Substitutions in an antibody Fv against a Microbacteriaceae heavy metal transporter

Target, the heavy metal transporter (possibly one domain of it): MASTCACCAPSQSAAVPPVSTKSDSATTAEFGVTGMTCSHCVGAVTEEIGGIEGVSDVRVELVVGGTSTVTVVSDRPISQGVVAAAVDEAGYVLAPTS

Starting Fv, with heavy chain (HC) and light chain (LC) each numbered sequentially: VH: EVQLVESGGGLVQPGGSLRLSCAASGFTSDDLIMHWVRQAPGKGLEWVAYIDLYYNLISYADSVKGRFTISADTSKNTAYLQMNSLRAEDTAVYYCAREEKGERYFYGSVYWGQGTLVTVSS VL: DIQMTQSPSSLSASVGDRVTITCRASQSINRFLAWYQQKPGKAPKLLIYSASSLQSGVPSRFSGSRSGTDFTLTISSLQPEDFATYYCQQLESLPFTFGQGTKVEIK

Predicted complex (target, then binder):
Amino acid sequence: MASTCACCAPSQSAAVPPVSTKSDSATTAEFGVTGMTCSHCVGAVTEEIGGIEGVSDVRVELVVGGTSTVTVVSDRPISQGVVAAAVDEAGYVLAPTS
Amino acid sequence: EVQLVESGGGLVQPGGSLRLSCAASGFTSDDLIMHWVRQAPGKGLEWVAYIDLYYNLISYADSVKGRFTISADTSKNTAYLQMNSLRAEDTAVYYCAREEKGERYFYGSVYWGQGTLVTVSS
Amino acid sequence: DIQMTQSPSSLSASVGDRVTITCRASQSINRFLAWYQQKPGKAPKLLIYSASSLQSGVPSRFSGSRSGTDFTLTISSLQPEDFATYYCQQLESLPFTFGQGTKVEIK
């Protein structure tokens, strides 16, 4: 039944403004990665993404058995395709986004 | 000064047990990844087990699974290897080793103890 | 388990020689390979991490390189203190296996 779903309509939450950056030109993006199981797996992904031109920092919140969050800090936007290639080179999979 | 000191080695009969300790000092306690690595007389290095306290992970080499148990007491900065059902092929010098986090990554064991000898012989 | 095949098992060399030691992984380990030096009666010492990065305090005559699953440790000009056994270790996936070692001896 295609009806208006009140339980599915999230309340209008206040839009959270972007966090003000303190650094010049730095941008931050998050990506999901599956298949990481240990600190050295994290290191593999971090090394490959850290090798992308413009990337200054890579942070990982590891979730074994699920999707880990990889935060990329860079001086320019980094395309999802470039990140996916780096993750694949490390031997892991960039999770679908949208 | 950063230091790792193993203890608890000795002579034991097959089927016996030993508990090894690896006391750490001089570390700023942050991310702890500790390994046990053994070396039989005249042979190469063999990875035995590790504990990663940052992600709560433990793993063992197949040759010791079900017989050895790694643990750590962070309040004492000490890792342990409980070795049960010992066999002659477990005779080795046992090293503890600790990875160091560089600026962003863990990539190999920077700190090693001097080793403790375990001899399993009738 | 990932097998690390080290070659040669031993070699003889003179002071000043260029020495090359190879490790081959049985499957991809990306760049997560460490090289260790061990002298008799001593614990191993880390030389190279991440295939090609020189550990702090290690002389610049040591270098590492990677070509696919083949990894190379090079000593550009062998010194008397470099006579030792060298091990590689993969750190990509558990269990973190070592190569069988390469003994570098005085000719």
């Amino acid at each position: 039944m295609a009806s208006t779903c009140a339980c599915c309509a999230p309340s209008q939450s206040a839009a959270v403004p972007p966090v003000s950056t303190k650094s010049d030109s730095a941008t931050t993006a998050e990506f999901g990665v599956t298949g990481m199981t240990c600190s050295h797996c994290v290191g593999a992904v971090t090394e490959e993404i850290g090798g992308i031109e413009g990337v200054s920092d890579v942070r990982v919140e590891l979730v074994v058995g699920g999707t880990s969050t990889v935060t990329v800090v860079s001086d320019r936007p980094i395309s999802q395709g470039v990140v996916a290639a780096a993750v694949d080179e490390a031997g892991y999979v960039l999770a679908p986004t949208s | 000064e950063v230091q790792l000191v193993e203890s608890g080695g000795g002579l034991v009969q097959p089927g016996g047990s030993l508990r090894l300790s690896c006391a750490a000092s001089g570390f700023t306690s942050d991310d702890l990844i500790m390994h046990w690595v053994r070396q039989a007389p005249g042979k190469g290095l063999e990875w035995v087990a590790y504990i990663d306290l940052y992600y709560n992970l433990i793993s063992y080499a197949d040759s010791v699974k079900g017989r050895f148990t790694i643990s750590a007491d962070t309040s004492k900065n000490t890792a342990y290897l409980q070795m049960n059902s010992l066999r002659a092929e477990d005779t080795a010098v046992y090293y503890c080793a600790r990875e160091e986090k560089g600026e962003r990554y863990f990539y190999g064991s920077v700190y090693w103890g001097q080793g403790t000898l375990v001899t399993v012989s009738s | 388990d990932i097998q690390m095949t080290q070659s040669p098992s031993s070699l003889s060399a003179s002071v000043g020689d260029r020495v090359t030691i190879t490790c081959r992984a049985s499957q991809s380990i990306n760049r997560f390979l460490a090289w260790y030096q061990q002298k008799p009666g001593k614990a191993p010492k880390l030389l190279i991490y991440s295939a090609s990065s020189l550990q702090s305090g290690v002389p610049s005559r040591f270098s590492g390189s990677r070509s696919g699953t083949d990894f190379t440790l090079t000593i550009s000009s062998l010194q008397p203190e470099d006579f030792a056994t060298y091990y590689c270790q993969q750190l990509e996936s558990l269990p973190f296996t070592f190569g069988q070692g390469t003994k570098v001896e005085i000719k």

All structures and binding outcomes here were computed, and none was measured.

Step 1. Once LC leucine 91 to phenylalanine and LC glutamate 92 to glutamine were introduced, the Fv became a weaker predicted binder. In CDR-L3, Leu91 had rested against target His40, and Glu92 had hydrogen-bonded to target Tyr92. The variant could not be placed reliably on the target. The larger ring may have crowded the histidine, or the neutral amide may have been a poorer hydrogen-bond acceptor.

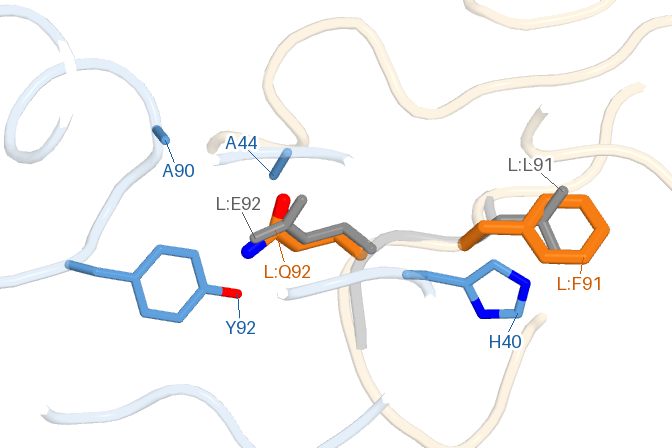
LC leucine 91 to phenylalanine and glutamate 92 to glutamine near target His40, Ala44, Ala90 and Tyr92, with old side chains gray, new ones orange and target residues blue. Each close-up shows one of several predicted models, with close polar atoms joined by dashes; the text counts only contacts that most of the models share.

Step 2. The variant with HC phenylalanine 106 to tyrosine and LC leucine 91 to asparagine was predicted to bind about as well as the parent sequence. The binding position shifted, and HC residue 106 traded packing on target Ser39 for a faint touch on His40. LC Asn91 still lay against that histidine and added a backbone hydrogen bond to it. Gains and losses may have cancelled, and the parent sequence was kept.

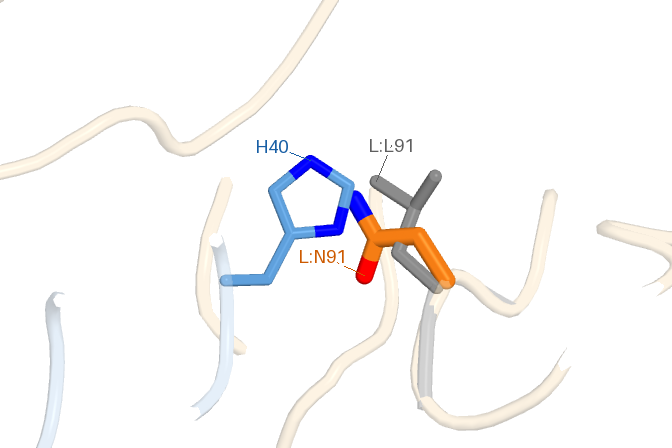
LC leucine 91 to asparagine beside target His40.

Step 3. With HC tyrosine 105 to aspartate, LC arginine 31 to phenylalanine, LC leucine 91 to threonine and LC phenylalanine 96 to threonine, predicted affinity sank below that of the parent sequence. HC Tyr105 had covered target Thr46 and Glu47, LC Arg31 had formed a salt bridge with Glu47, and LC Leu91 and Phe96 had flanked His40. No dependable complex emerged, plausibly because several contacts along one target helix were disturbed at once.

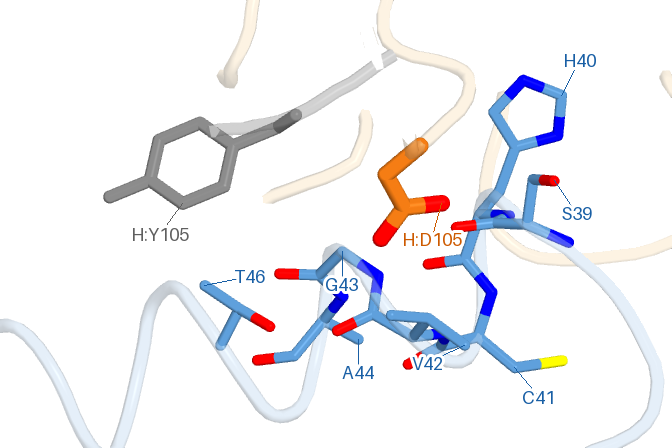
HC tyrosine 105 to aspartate near target Ser39 through Ala44 and Thr46.

Step 4. HC tyrosine 105 to glutamine with LC arginine 31 to asparagine amounted to a downgrade in predicted binding. The binding position was again uncertain. Both amides could hydrogen-bond in principle, but they offered neither the flat ring that had lain on target Thr46 and Glu47 nor the positive charge that had paired with Glu47.

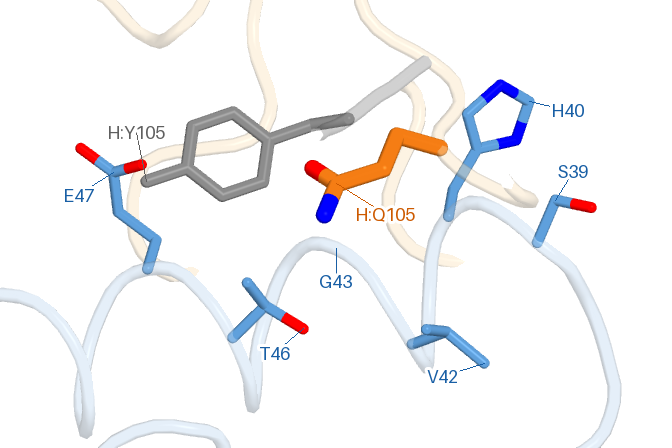
HC tyrosine 105 to glutamine near target Ser39, His40, Val42, Gly43, Thr46 and Glu47.

Step 5. Per the model, HC aspartate 52 to glycine with HC tyrosine 105 to phenylalanine probably impaired recognition, leaving no trustworthy complex. Asp52 in CDR-H2 had hydrogen-bonded to target Ser39, which glycine had no side chain to do. HC Phe105 kept the ring but lacked the hydroxyl. The missing aspartate seemed the likelier cause, although neither substitution was tested alone.

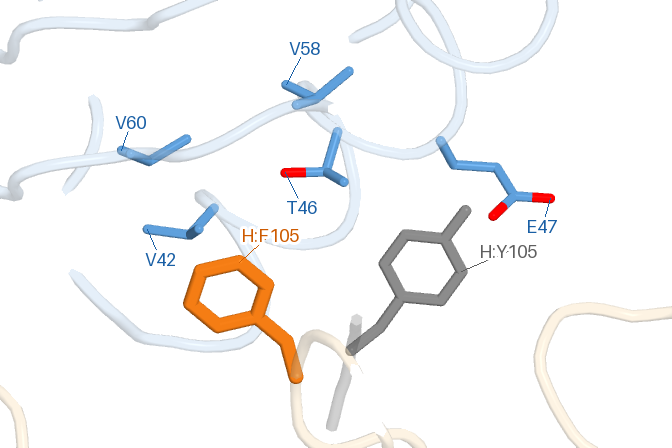
HC tyrosine 105 to phenylalanine near target Val42, Thr46, Glu47, Val58 and Val60.

Step 6. Once LC phenylalanine 32 to leucine and LC serine 93 to isoleucine were introduced, the Fv became a tighter predicted binder. Phe32 in CDR-L1 had sat on target Ala44, whereas Leu32 settled against His40 and Cys41. LC Ile93 grazed target Thr37, where serine had made no lasting contact. The Fv also shifted: HC Tyr55 gained a hydrogen bond to the target Val60 backbone, and LC Asn30 packed against target Gly91 and hydrogen-bonded to Tyr92. The smaller leucine may have allowed a closer fit. This pair became part of the parent sequence.

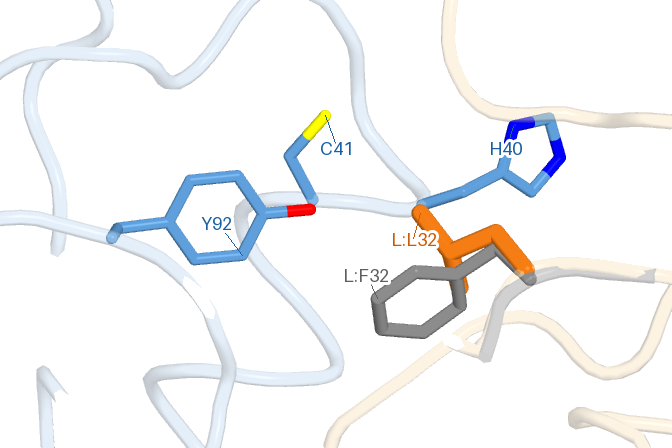
LC phenylalanine 32 to leucine near target His40, Cys41 and Tyr92.

Step 7. The variant with HC asparagine 56 to aspartate and HC glutamate 99 to aspartate was predicted to be far less able to bind. Asn56 had made no persistent target contact, while Glu99 in CDR-H3 had both hydrogen-bonded to and leaned on target His40. The variant had no reliable placement, and the old contacts did not reveal whether the added charge, the shorter acid or their combination was responsible.

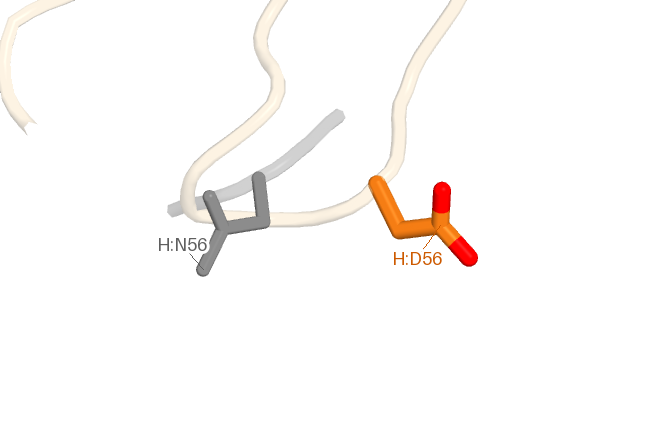
HC asparagine 56 to aspartate, with no target residue close enough to draw.

Step 8. With HC aspartate 31 to alanine, HC tyrosine 55 to leucine, HC phenylalanine 106 to arginine and LC asparagine 30 to arginine, predicted affinity fell far below that of the parent sequence. HC Asp31 had been idle at the interface, but HC Tyr55 had covered target Ser39, Val42 and Leu62 and bonded to the Val60 backbone, a combination leucine could not supply. HC Phe106 had touched target Ser39, and LC Asn30 had held Gly91 and Tyr92. No convincing complex formed, and the loss could not be assigned to one substitution.

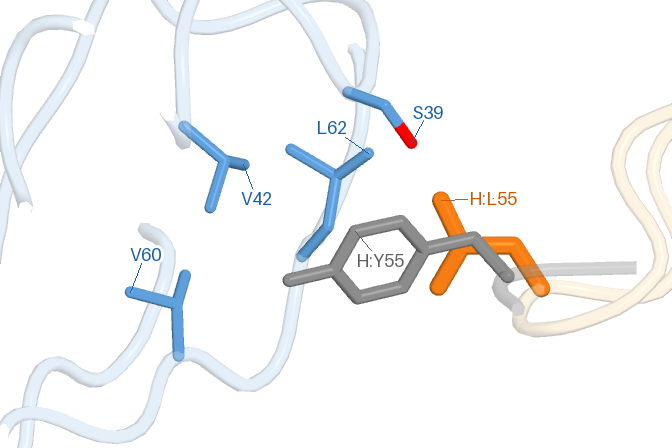
HC tyrosine 55 to leucine near target Ser39, Val42, Val60 and Leu62.

Step 9. LC isoleucine 29 to valine with LC leucine 94 to proline came out as an upgrade to predicted binding. Neither position had a steady target contact before or after, but their neighbors improved. LC Arg31 now lay against target Ala44 and hydrogen-bonded to its backbone, and LC Ile93 packed properly on Thr37. The effect was presumably indirect, with proline perhaps stiffening CDR-L3 and valine adjusting CDR-L1. Both were carried forward.

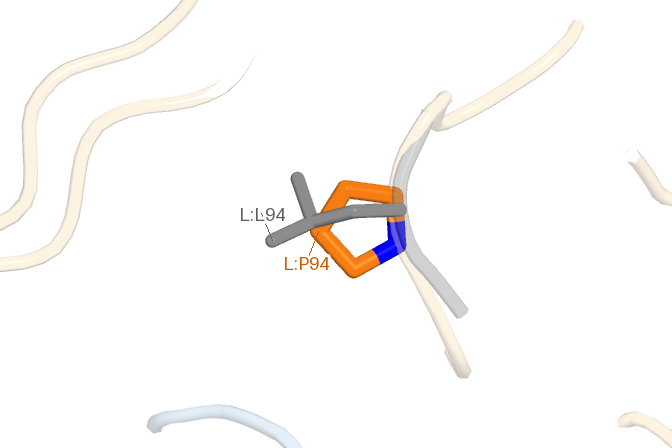
LC leucine 94 to proline, with no target residue close enough to draw.

Step 10. Per the model, HC tyrosine 50 to isoleucine with LC leucine 91 to isoleucine probably impaired recognition. LC Ile91 kept leucine's packing and backbone hydrogen bond with target His40, while HC Ile50 gave up a marginal touch on Cys38. Farther away, HC Tyr55 lost its bond to target Val60 and LC Ile93 its packing on Thr37. The substituted side chains may therefore have mattered for positioning other residues.

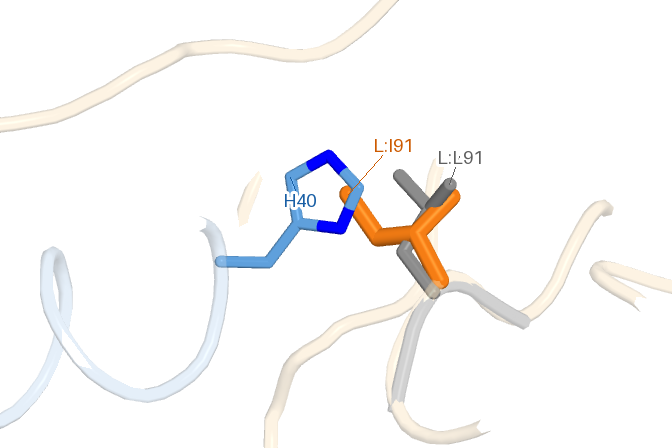
LC leucine 91 to isoleucine beside target His40.

Step 11. Once HC tyrosine 55 to lysine, HC phenylalanine 106 to tyrosine, LC asparagine 30 to glycine and LC leucine 91 to isoleucine were introduced, the Fv became a much weaker predicted binder, with no well-defined placement. Lysine seemed a poor match for the greasy target Val42 and Leu62, and glycine removed the side chain that had engaged target Gly91 and Tyr92. The other two substitutions, at residues contacting target Ser39 and His40, were more conservative but could have contributed.

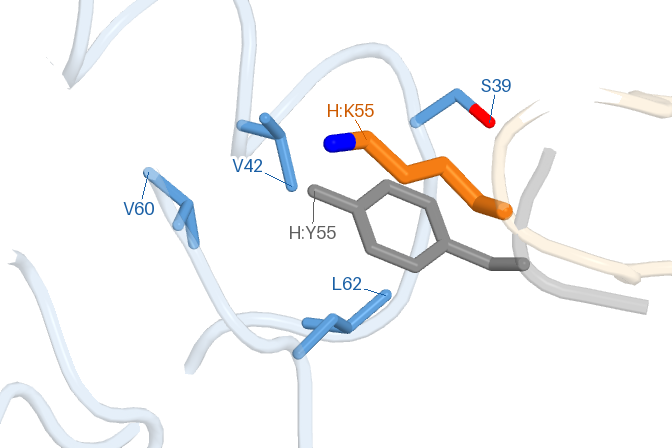
HC tyrosine 55 to lysine near target Ser39, Val42, Val60 and Leu62.

Step 12. The variant with HC valine 110 to alanine and LC leucine 32 to phenylalanine was predicted to be far less able to bind. HC residue 110 stayed out of the interface. The restored LC Phe32 reached target Ala44 as well as His40 and Cys41, but LC Asn30 stopped packing on target Gly91, and LC Glu92 on target Tyr92. As in step 6, the ring may have held the light chain off that loop, though an indirect effect of the alanine remained possible.

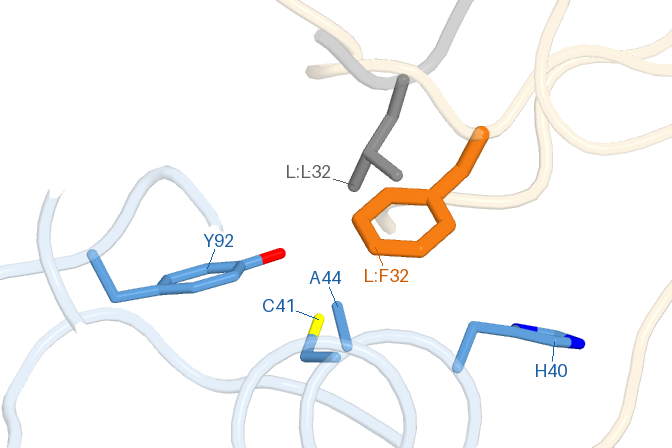
LC leucine 32 to phenylalanine near target His40, Cys41, Ala44 and Tyr92.

Step 13. With HC isoleucine 33 to proline and HC tyrosine 105 to aspartate, predicted affinity dropped below that of the parent sequence. Pro33 only brushed target Ser39, as isoleucine had. HC Tyr105 had lain across target Gly43 and Glu47, whereas Asp105 lost that packing and put a negative charge near Glu47. HC Tyr55 also lost its bond to target Val60. Lost packing and repulsion were both plausible causes.

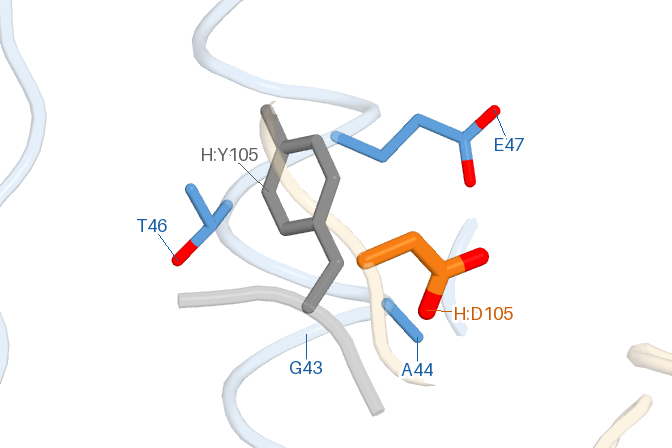
HC tyrosine 105 to aspartate near target Gly43, Ala44, Thr46 and Glu47.

Step 14. HC tyrosine 50 to asparagine with LC phenylalanine 96 to asparagine was a large downgrade in predicted binding. LC Phe96 had pressed against target Cys38 and His40, and HC Tyr50 had just reached Cys38. Neither asparagine kept a stable contact, suggesting that these small polar side chains left a gap the rings had filled.

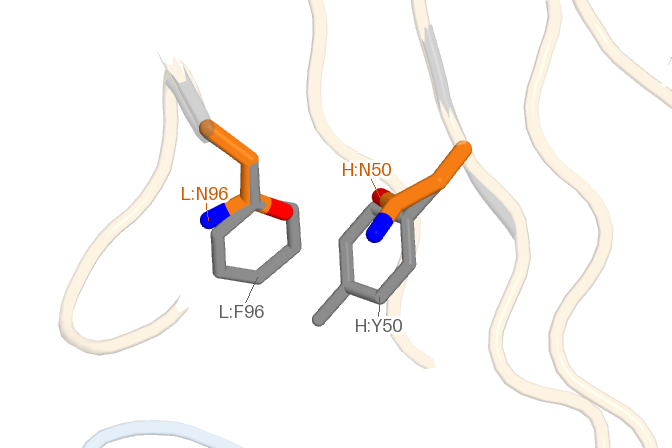
HC tyrosine 50 and LC phenylalanine 96, each changed to asparagine, with no target residue close enough to draw.

Step 15. Per the model, HC leucine 57 to threonine with LC glutamate 92 to aspartate probably impaired recognition severely. HC Thr57 lost leucine's light touches on target Thr37, Cys38, Leu62 and Val64. LC Asp92 kept a backbone hydrogen bond with target Thr37 and the bond to Tyr92, but no longer packed on that ring. The Fv shifted, and LC Arg31 and Ile93 lost their packing on target Ala44 and Thr37, respectively. Preserving those hydrogen bonds was apparently not enough.

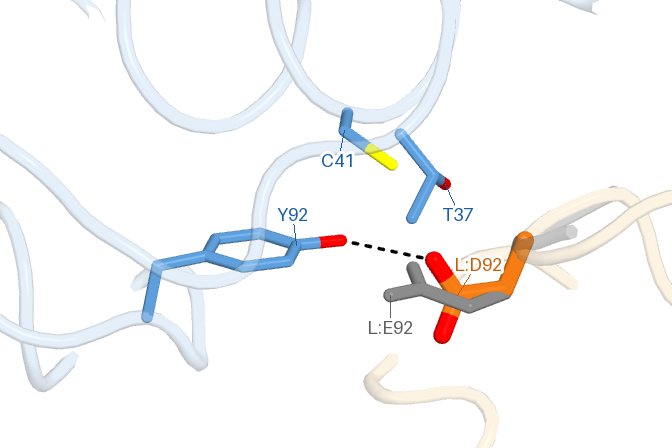
LC glutamate 92 to aspartate near target Thr37, Cys41 and Tyr92.

Step 16. Once HC glutamate 99 to aspartate, arginine 104 to glycine, phenylalanine 106 to glutamate and serine 109 to methionine were introduced, all in CDR-H3, the Fv became a much tighter predicted binder. HC Asp99 kept the hydrogen bond to target His40 without the packing, so the shorter acid from step 7 was acceptable here. HC Gly104 swapped slight contacts with target Gly43 and Val58 for one with Glu47, and HC residue 109 remained out of contact. HC Glu106 moved from target Ser39 to Ala44 and Glu47, while HC Tyr107 took up Ser39 and His40, and HC Tyr105 gained a backbone hydrogen bond with Glu47. Glycine may have let the loop refit, outweighing both the like charges of HC Glu106 and target Glu47 and the loss of LC Arg31's salt bridge to Glu47. All four were carried forward, with no single one proven responsible.

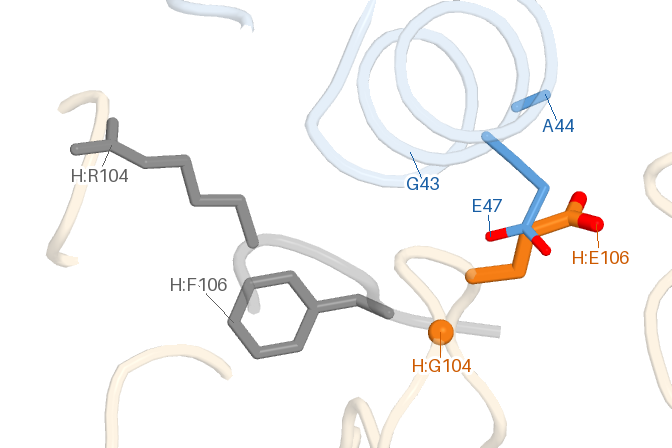
HC arginine 104 to glycine and phenylalanine 106 to glutamate near target Gly43, Ala44 and Glu47.

Step 17. The variant with HC tyrosine 50 to valine and LC arginine 31 to asparagine was predicted to be far less able to bind, and its placement was unreliable. In the new parent sequence, LC Arg31 had lain along target Ala44 and Glu48, bonding to the Ala44 backbone and forming a salt bridge with Glu48. Asparagine lacked both the reach and the charge. HC Tyr50 had only skimmed target Cys38, but its replacement may also have mattered.

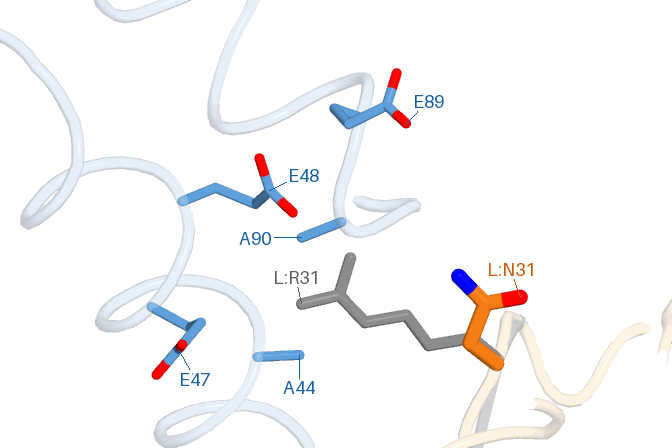
LC arginine 31 to asparagine near target Ala44, Glu47, Glu48, Glu89 and Ala90.

Step 18. With LC arginine 31 to isoleucine and LC phenylalanine 96 to leucine, predicted affinity sank far below that of the parent sequence, again without a credible complex. Isoleucine could not pair with target Glu48, and leucine probably offered less surface to Cys38 and His40 than the ring had.

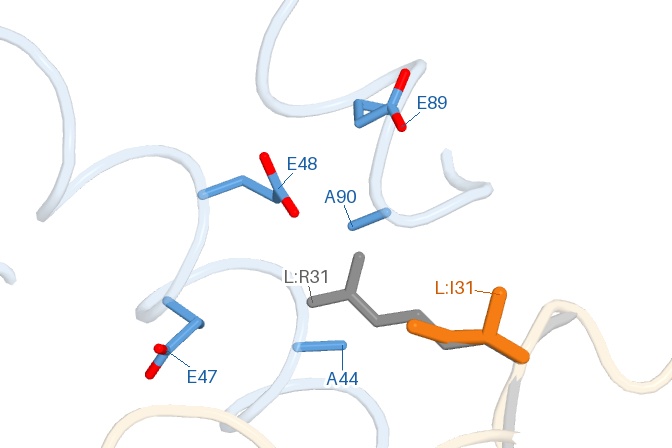
LC arginine 31 to isoleucine near target Ala44, Glu47, Glu48, Glu89 and Ala90.

The best design was the one from step 16, which had a confidently modelled interface and was predicted to bind far better than the start. It combined HC Asp99, Gly104, Glu106 and Met109 with LC Val29, Leu32, Ile93 and Pro94.

Final sequence: VH: EVQLVESGGGLVQPGGSLRLSCAASGFTSDDLIMHWVRQAPGKGLEWVAYIDLYYNLISYADSVKGRFTISADTSKNTAYLQMNSLRAEDTAVYYCARDEKGEGYEYGMVYWGQGTLVTVSS VL: DIQMTQSPSSLSASVGDRVTITCRASQSVNRLLAWYQQKPGKAPKLLIYSASSLQSGVPSRFSGSRSGTDFTLTISSLQPEDFATYYCQQLEIPPFTFGQGTKVEIK

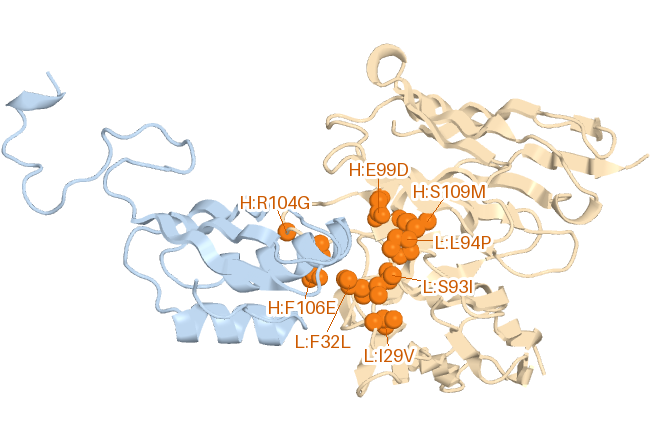
The whole final complex, with the target pale blue, the Fv pale orange and side chains that differ from the start as orange spheres.

The predictions favored a binder that enclosed the target helix from Ser39 to Glu48. At its start, target His40 was met by an acidic hydrogen-bond partner at HC 99, rings at HC 107 and LC 96, and leucines at LC 32 and 91. Target Ser39 paired with HC Asp52, while HC Tyr55 covered Val42 and Leu62 and bonded to the Val60 backbone. Farther along, the favored partners were tyrosine at HC 105, lying over target Gly43, Thr46 and Glu47, and a long positive side chain at LC 31 for the target's glutamates. LC Asn30, Glu92 and Ile93 held the target loops at Gly91, Tyr92 and Thr37.

The predictions disfavored replacing HC Tyr50, Tyr55 or Tyr105, or LC Arg31 or Phe96, as well as restoring the ring at LC 32 or shortening LC Glu92. Every substitution came with others, so these were trends only. An acid near target Glu47 was tolerated at HC 106 when the loop gained packing, and changes outside the contact surface were favored when they appeared to seat neighboring residues better.